# Side-chain swaps in a minibinder against ClpS

The target was the bacterial ATP-dependent Clp protease adapter protein ClpS.

Target sequence: MHLPPAPRDRYGPGSRTLREAHTVAQPVGPTTTPVRQPGTESEVSPDLPWDVIVWDDPVNLMSYVVFVFKRVFGFPDHLARKLMLEVHEQGRALVASEPREQAERYVHALHGYGLRATMERPS

Starting binder: SYSEEVEREMAEKGLNYEEFGLERFRNFAKEDPEDVEEMARILYADDPEKYKEYLEAIRSGTMSLEEIREFKRQEVEYFKAEAAAQ

Backbone model:
């Protein structure tokens, strides 16, 4: 089983009132500061993104997963449906690739809705 | 797959991952009926009888794990057919 442990969560309840569930990107973390250009020479290791992965869960309704994807990530309907099907068919789907703090916020929000989610370095 | 706090909560309540997922879904279903309606429209926007049945089942708060699994089997067929038509 390749399910890395969930990142540290700052919120426990699965309440709709969670600002993180709205993908509160307004408080931009330091990893989004444009002080370094990604993809330039490797003299300073750039901030590598973290991949946010949602795993198949036999209990969560597929319509619920689509709803959560739209609410947490703001996906258009067709993308949310496509990613949900990928979770079902492939066992997992990549739903975001973000600096560490933002990836942690997404994983926490997904856990708040009861979805199985992890974050990992791209391979 | 869950945070340390969530795993502790599950252990304290004697829930496995499936039962915990059901608890989170039931809380969602109770907290905002408009969100439940939005969710139900994802599947059955064009089928008022199915929409009504689905919405009533979710809002009842009485769906067992078994009922959830059965609904999910039906959803699999629906979404796969929808994707094949596109």
């Amino acid at each position: 089983m390749h399910l890395p442990p969930a990142p540290r969560d700052r919120y426990g309840p699965g309440s709709r009132t969670l600002r993180e569930a709205h993908t509160v990107a307004q408080p931009v973390g330091p990893t989004t500061t444009p002080v370094r250009q990604p993809g330039t020479e490797s003299e300073v290791s750039p901030d590598l993104p973290w991949d946010v992965i949602v795993w198949d869960d036999p209990v969560n309704l597929m319509s619920y997963v689509v709803f959560v994807f739209k609410r947490v990530f703001g996906f258009p309907d067709h993308l949310a449906r496509k990613l949900m099907l990928e979770v079902h068919e492939q066992g997992r789907a990549l739903v975001a690739s973000e600096p560490r703090e933002q990836a942690e916020r997404y994983v926490h929000a997904l856990h708040g809705y009861g979805l199985r989610a992890t974050m990992e370095r791209p391979s | 797959s869950y945070s340390e706090e969530v795993e502790r909560e599950m252990a304290e309540k004697g829930l496995n991952y499936e039962e915990f997922g059901l608890e989170r879904f039931r809380n969602f279903a109770k907290e905002d009926p408009e969100d439940v309606e939005e969710m139900a429209r994802i599947l059955y926007a064009d089928d008022p009888e199915k929409y009504k049945e689905y919405l009533e089942a979710i809002r009842s708060g009485t769906m067992s794990l078994e009922e959830i699994r059965e609904f999910k089997r039906q959803e699999v067929e629906y979404f796969k057919a929808e994707a094949a038509a596109q």

Nothing here was measured; every structure and every effect on binding was a computed prediction.

## The helices facing target residues V59 to R81

Candidate 1, F28→W + E31→S + D35→I + M39→H, versus the running best, then the starting binder: predicted weaker. Binder M39 had lain against target L61, S63, Y64 and F67, whereas histidine reached only S63. Binder positions 35 and 38 lost their salt bridges to target R71, although D32 formed one. Poorer coverage of a largely hydrophobic patch was a plausible cause.

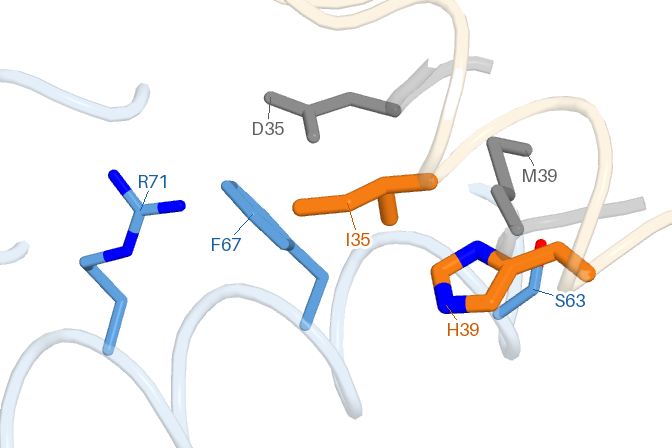
M39→H and D35→I near target S63, F67 and R71, with old side chains gray, new ones orange and target residues blue. Throughout, dashed lines are the polar contacts of just the one model drawn; some don't hold up in repeat predictions, and the text doesn't count them.

For candidate 2, I68→E + F79→R, the prediction read as a probable large loss in affinity. Binder I68 had covered target V59 and L61, and F79 had nestled among target M62, S63, V66, R81 and M84. No reliable complex emerged, perhaps because both swaps put charge against nonpolar surfaces.

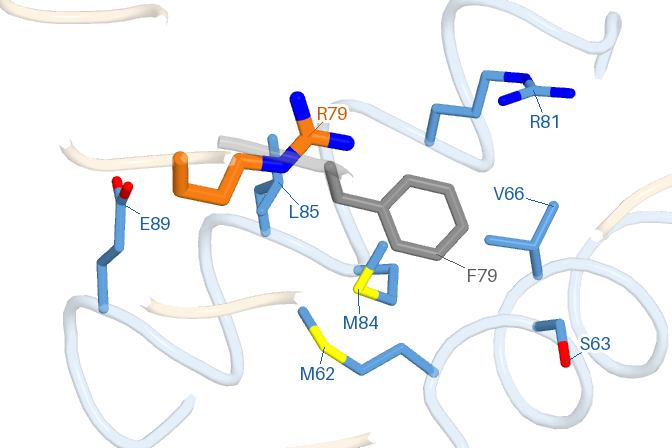
F79→R overlaid on the earlier pose, near target M62, V66, R81 and M84.

Candidate 3, bearing Y2→Q + L65→Y, was predicted to engage ClpS about as tightly as the running best. Binder Y2 had touched target H111, L115 and R116 and hydrogen-bonded to the G114 backbone. Glutamine bonded to target H108 and H111 instead, apparently an even trade, while binder position 65 still met target V59. Neither swap was kept.

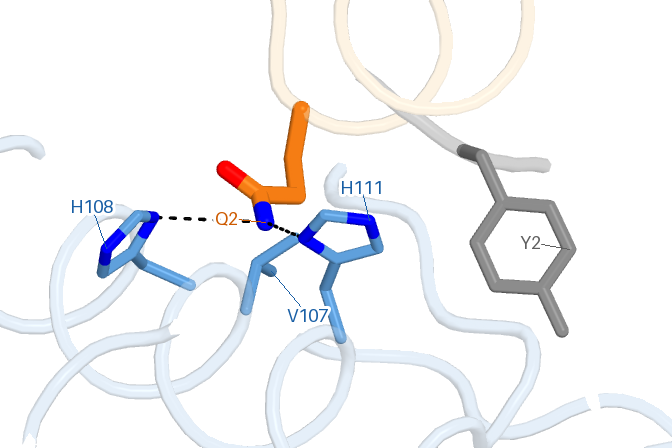
Y2→Q beside target V107, H108 and H111.

Candidate 4 modified the binder through S3→T + F28→Y + E75→A + E82→F, and its computed affinity fell steeply. In binder helix 5, E75 had hydrogen-bonded to the backbone of target M62 and S63 and to the S63 side chain, while E82 had paired with target R81. Neither replacement could supply those bonds, which may explain why the binder could not be placed with confidence.

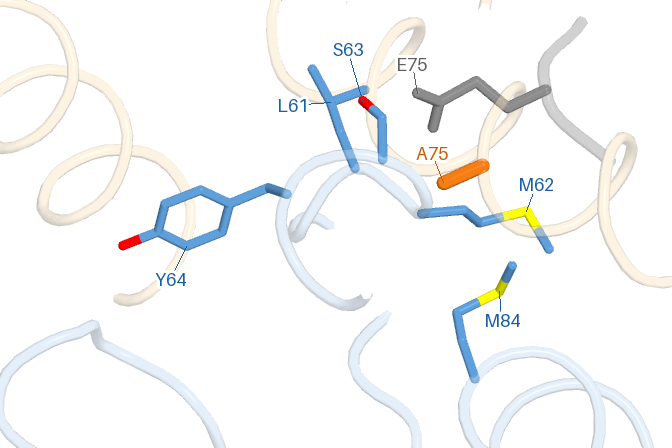
E75→A overlaid on the earlier pose, near target L61, M62 and S63.

With E5→R + F25→I + E75→Q + F79→Y in place, candidate 5 appeared in the model to fall far short of the running best. Binder Q75 kept the hydrogen bonds but lacked the charge and no longer rested on target L61 and M62. In the shifted pose, binder I25 lost target Y64, and Y79 exchanged target S63 and V66 for L85. Any of these could have contributed.

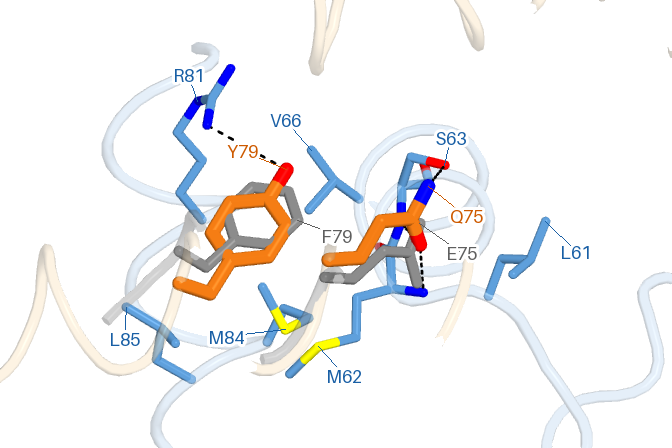
F79→Y and E75→Q among target M62, S63, R81, M84 and L85.

Candidate 6, E18→W + K80→T, was expected to leave the strength of the complex about unchanged. Binder W18 kept target V59 but lost P58, and position 80 only grazed ClpS before and after. As the pose moved, binder F71 reached target L61 while helix 3 shed contacts with target F67 and R71, possibly offsetting changes. The starting binder remained the running best.

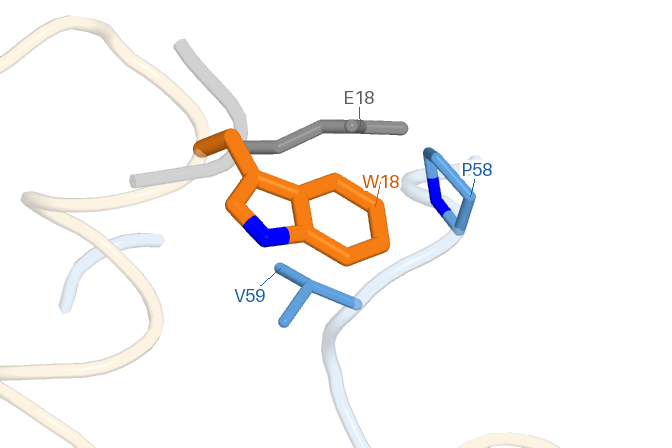
E18→W beside target P58 and V59.

## The target loops around V59 and G114

Candidate 7, R24→N + I68→M, versus the running best: predicted stronger. In binder helix 2, R24 had leaned on target G114, whereas the shorter asparagine hydrogen-bonded to the backbone of target Y113. Binder M68 preserved nonpolar contact with target V59 and L61, and a shift brought binder N27 against target P5. Neither swap could be credited alone, and both were carried forward.

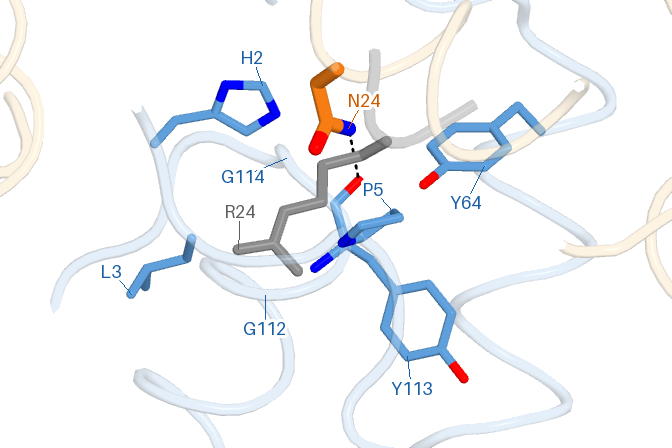
R24→N near target P5, Y113 and G114.

The computed verdict on candidate 8, N24→Q + E75→F, was probably a large loss in affinity. With no dependable pose, the new contacts were unknown. Glutamine lengthened the side chain that had bonded to target Y113, but the likelier problem was phenylalanine, which could not reproduce glutamate's hydrogen bonds to target M62 and S63.

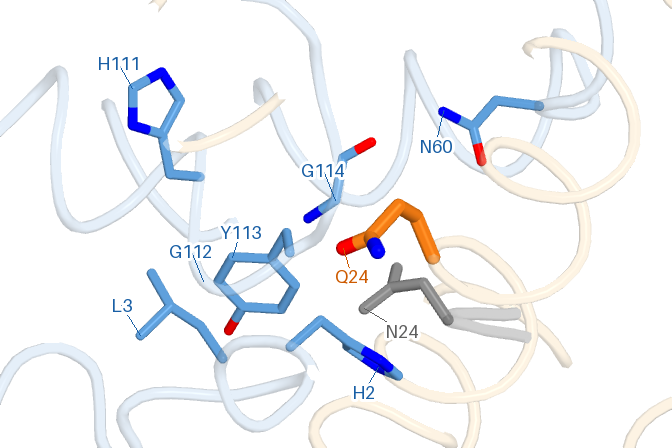
N24→Q overlaid on the earlier pose, near target N60, Y113 and G114.

Candidate 9, bearing V6→L + L22→K + F28→I, was modelled as engaging ClpS far less tightly than the running best. Binder I28 still met target Y64 and F67, L6 settled against target H111, and position 22 lost a faint touch on target V59. These small changes explained little, although the pose also moved, separating binder D35 from target F67 and R71.

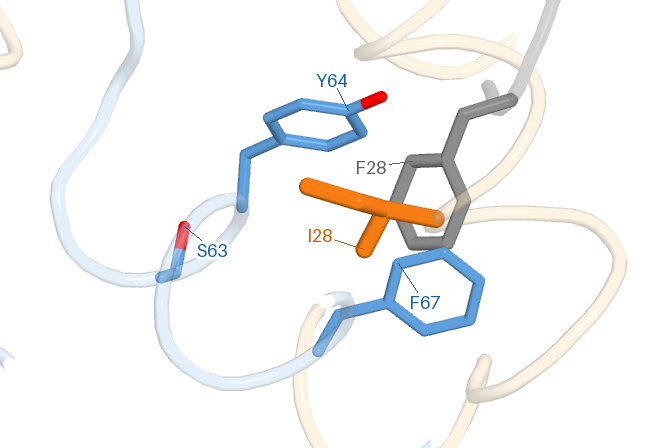
F28→I beside target S63, Y64 and F67.

Candidate 10 altered the binder through V6→I + G21→R + R69→K + K72→R, and its predicted affinity rose. Where glycine had hardly reached ClpS, binder R21 lay against target V59 and G114 and hydrogen-bonded to N60 and the G114 backbone. Binder R72 kept lysine's bonds to the backbone of target D57 and N60, adding a salt bridge to D56 and contact with P58, V59 and M62. Arginine's reach and multiple hydrogen-bond donors plausibly suited these loops. Binder I6 met target P5 and A6, K69 made no lasting contact, and N24 lost its bond to target Y113. All four swaps were kept.

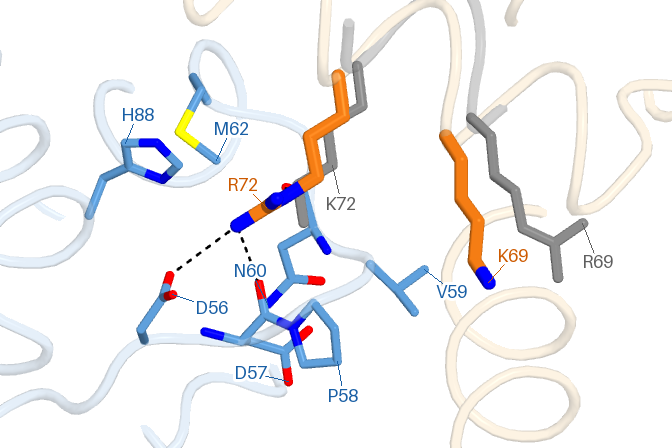
K72→R and R69→K, shown with target D56, D57, P58, V59 and N60.

## Binder helix 3 and the patch around target F67

With E5→I + D32→L + E38→Q + M39→R in place, candidate 11 was predicted to underperform the running best by a wide margin. Binder position 39 left target S63 and Y64, its arginine pairing with target D77 close to the like charge of R81. Binder positions 35 and 38 both lost target F67 and R71. The new salt bridge apparently could not repay the disruption along helix 3.

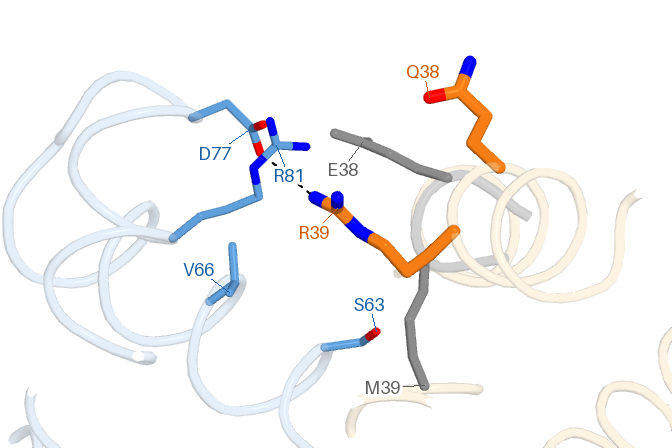
M39→R and E38→Q, shown with target S63, V66, D77 and R81.

Candidate 12, K13→G + M39→Q, was expected to weaken the complex greatly. Glutamine, similar to methionine in size but polar, lost target L61 and Y64 and merely brushed S63. Binder E38 again parted from target F67 and R71. This suggested a need for nonpolar character at position 39, though glycine at position 13, which made no steady contact, might also have destabilized binder helix 1.

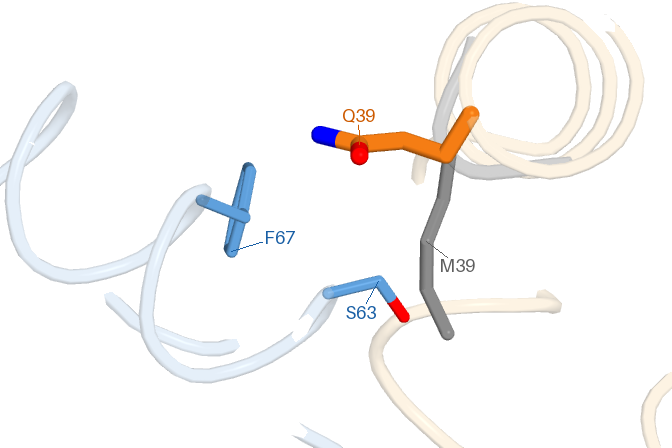
M39→Q near target S63 and F67.

## The surface around target M62 and its flanks

Candidate 13, E5→Y + F28→V + R72→H, versus the running best: predicted much weaker. Binder H72 touched only target L61, giving up the salt bridge to D56 and the backbone bonds to D57 and N60. Histidine, shorter and mostly uncharged, seemed a poor substitute. Binder V28 also exchanged target F67 for Y11, while Y5 scarcely reached ClpS.

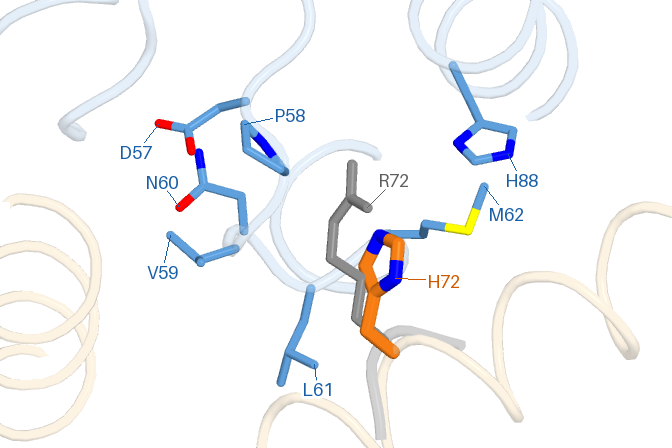
R72→H near target D57, N60, L61 and M62.

For candidate 14, Y2→Q + E9→R + F79→I + K80→R, the prediction pointed to a probable loss in affinity. Binder I79 retained target M84 and L85 but lost M62, S63, V66 and R81. New polar contacts, including a salt bridge from binder R80 to target E89, did not make up the difference. Since Y2→Q had been tolerated in candidate 3, the missing ring at position 79 was the likelier cause.

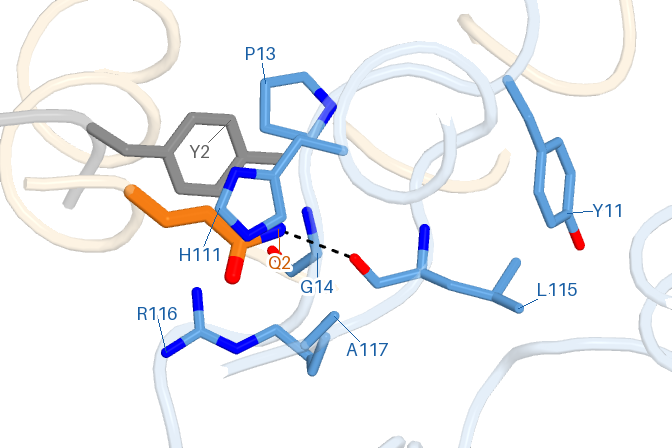
Y2→Q beside target H111, L115 and R116.

Candidate 15, bearing E18→Y + R72→H + K80→L, was computed to hold ClpS less tightly than the running best. Binder Y18 added contact with target P58, and L80 only skimmed target L85 and E89. Histidine again replaced arginine's bonds to the loop with a touch on target L61, supporting the inference that those bonds mattered.

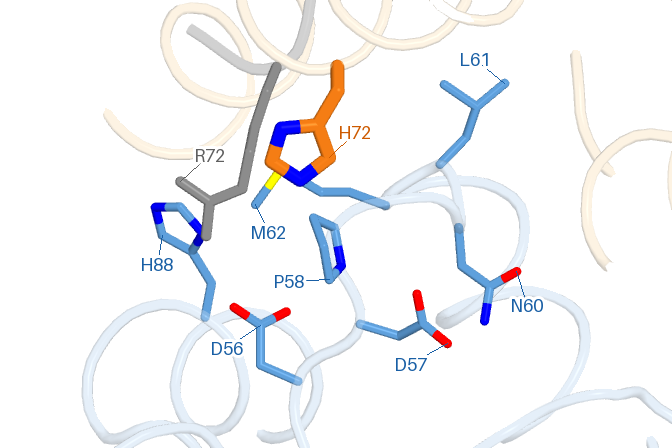
R72→H, shown with target D56, D57, N60 and L61.

Candidate 16 changed the binder through Y2→V + F79→E, and its modelled affinity dropped sharply. Binder Y2 had rested on target P4, P5 and H111, and F79 had occupied the mostly nonpolar site around target M62, V66 and M84. No trustworthy pose was found, but burying a carboxylate in that site would probably have been costly.

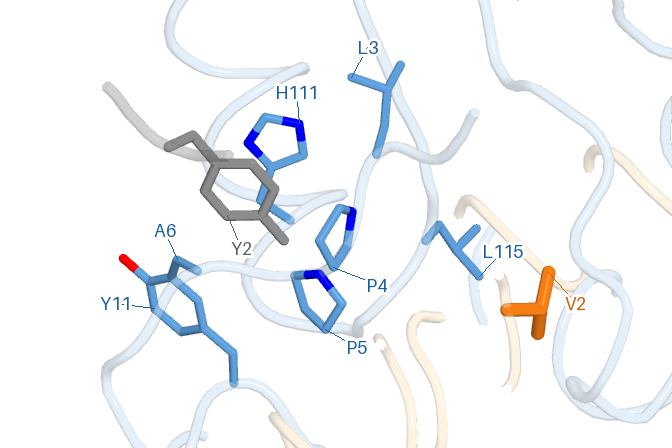
Y2→V overlaid on the earlier pose, near target P4, P5 and H111.

With M39→I + L43→A + E56→K in place, candidate 17 appeared in the prediction to outbind the running best. Binder I39 kept target S63 and Y64 and exchanged L61 for F67. Nearby, binder A43 largely withdrew from target S63, while position 56 remained out of contact. A branched hydrophobic residue with a smaller neighbor may have seated helix 3 better, but the pose shifted and some contacts with target V59 and M62 disappeared, so the cause was uncertain. All three swaps were kept.

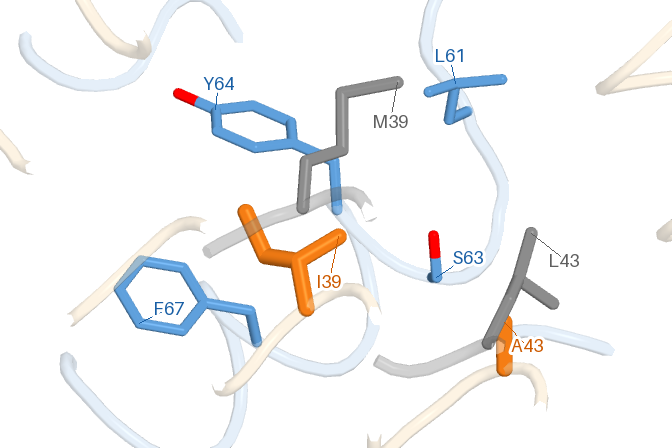
M39→I and L43→A beside target L61, S63, Y64 and F67.

## The whole interface

Candidate 17 was the best design overall and was predicted to bind far better than the start. It carried V6→I + G21→R + R24→N + M39→I + L43→A + E56→K + I68→M + R69→K + K72→R.

Final binder: SYSEEIEREMAEKGLNYEEFRLENFRNFAKEDPEDVEEIARIAYADDPEKYKEYLKAIRSGTMSLEEMKEFRRQEVEYFKAEAAAQ

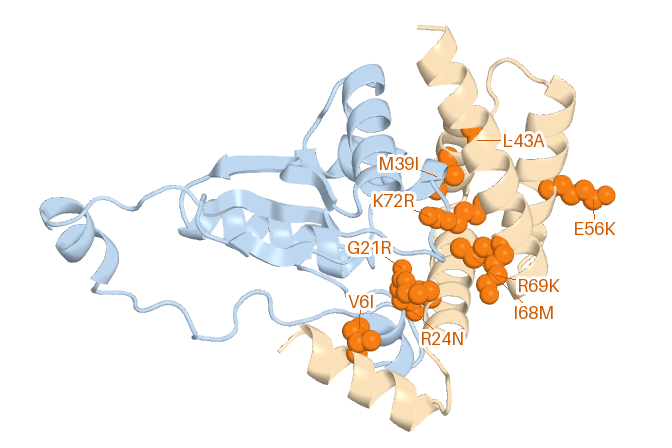
The final complex, with ClpS pale blue, the binder pale orange and side chains that differ from the start as orange spheres.

Because swaps always came in groups, each positional preference was an inference. In binder helix 5, the predictions favored glutamate at 75, bonded to target M62 and S63 at the start of a helix, where exposed backbone amides generally suit a negative charge. They also favored phenylalanine at binder position 79, against target M62, R81 and M84, and a nonpolar residue at 68, over target V59 and L61.

Against target Y64 and F67, the predictions favored binder phenylalanine at 28 and isoleucine or methionine at 39, with acidic residues at 35 and 38 pairing with target R71. At the loops, they favored arginines at binder positions 21 and 72, which together reached target D56, N60 and nearby backbone. Binder positions 2, 18, 65 and 80 seemed more tolerant.

The predictions disfavored polar or charged side chains at binder position 39, charge at 68, histidine at 72, and every tested replacement of F28, E75 or F79, even chemically similar ones.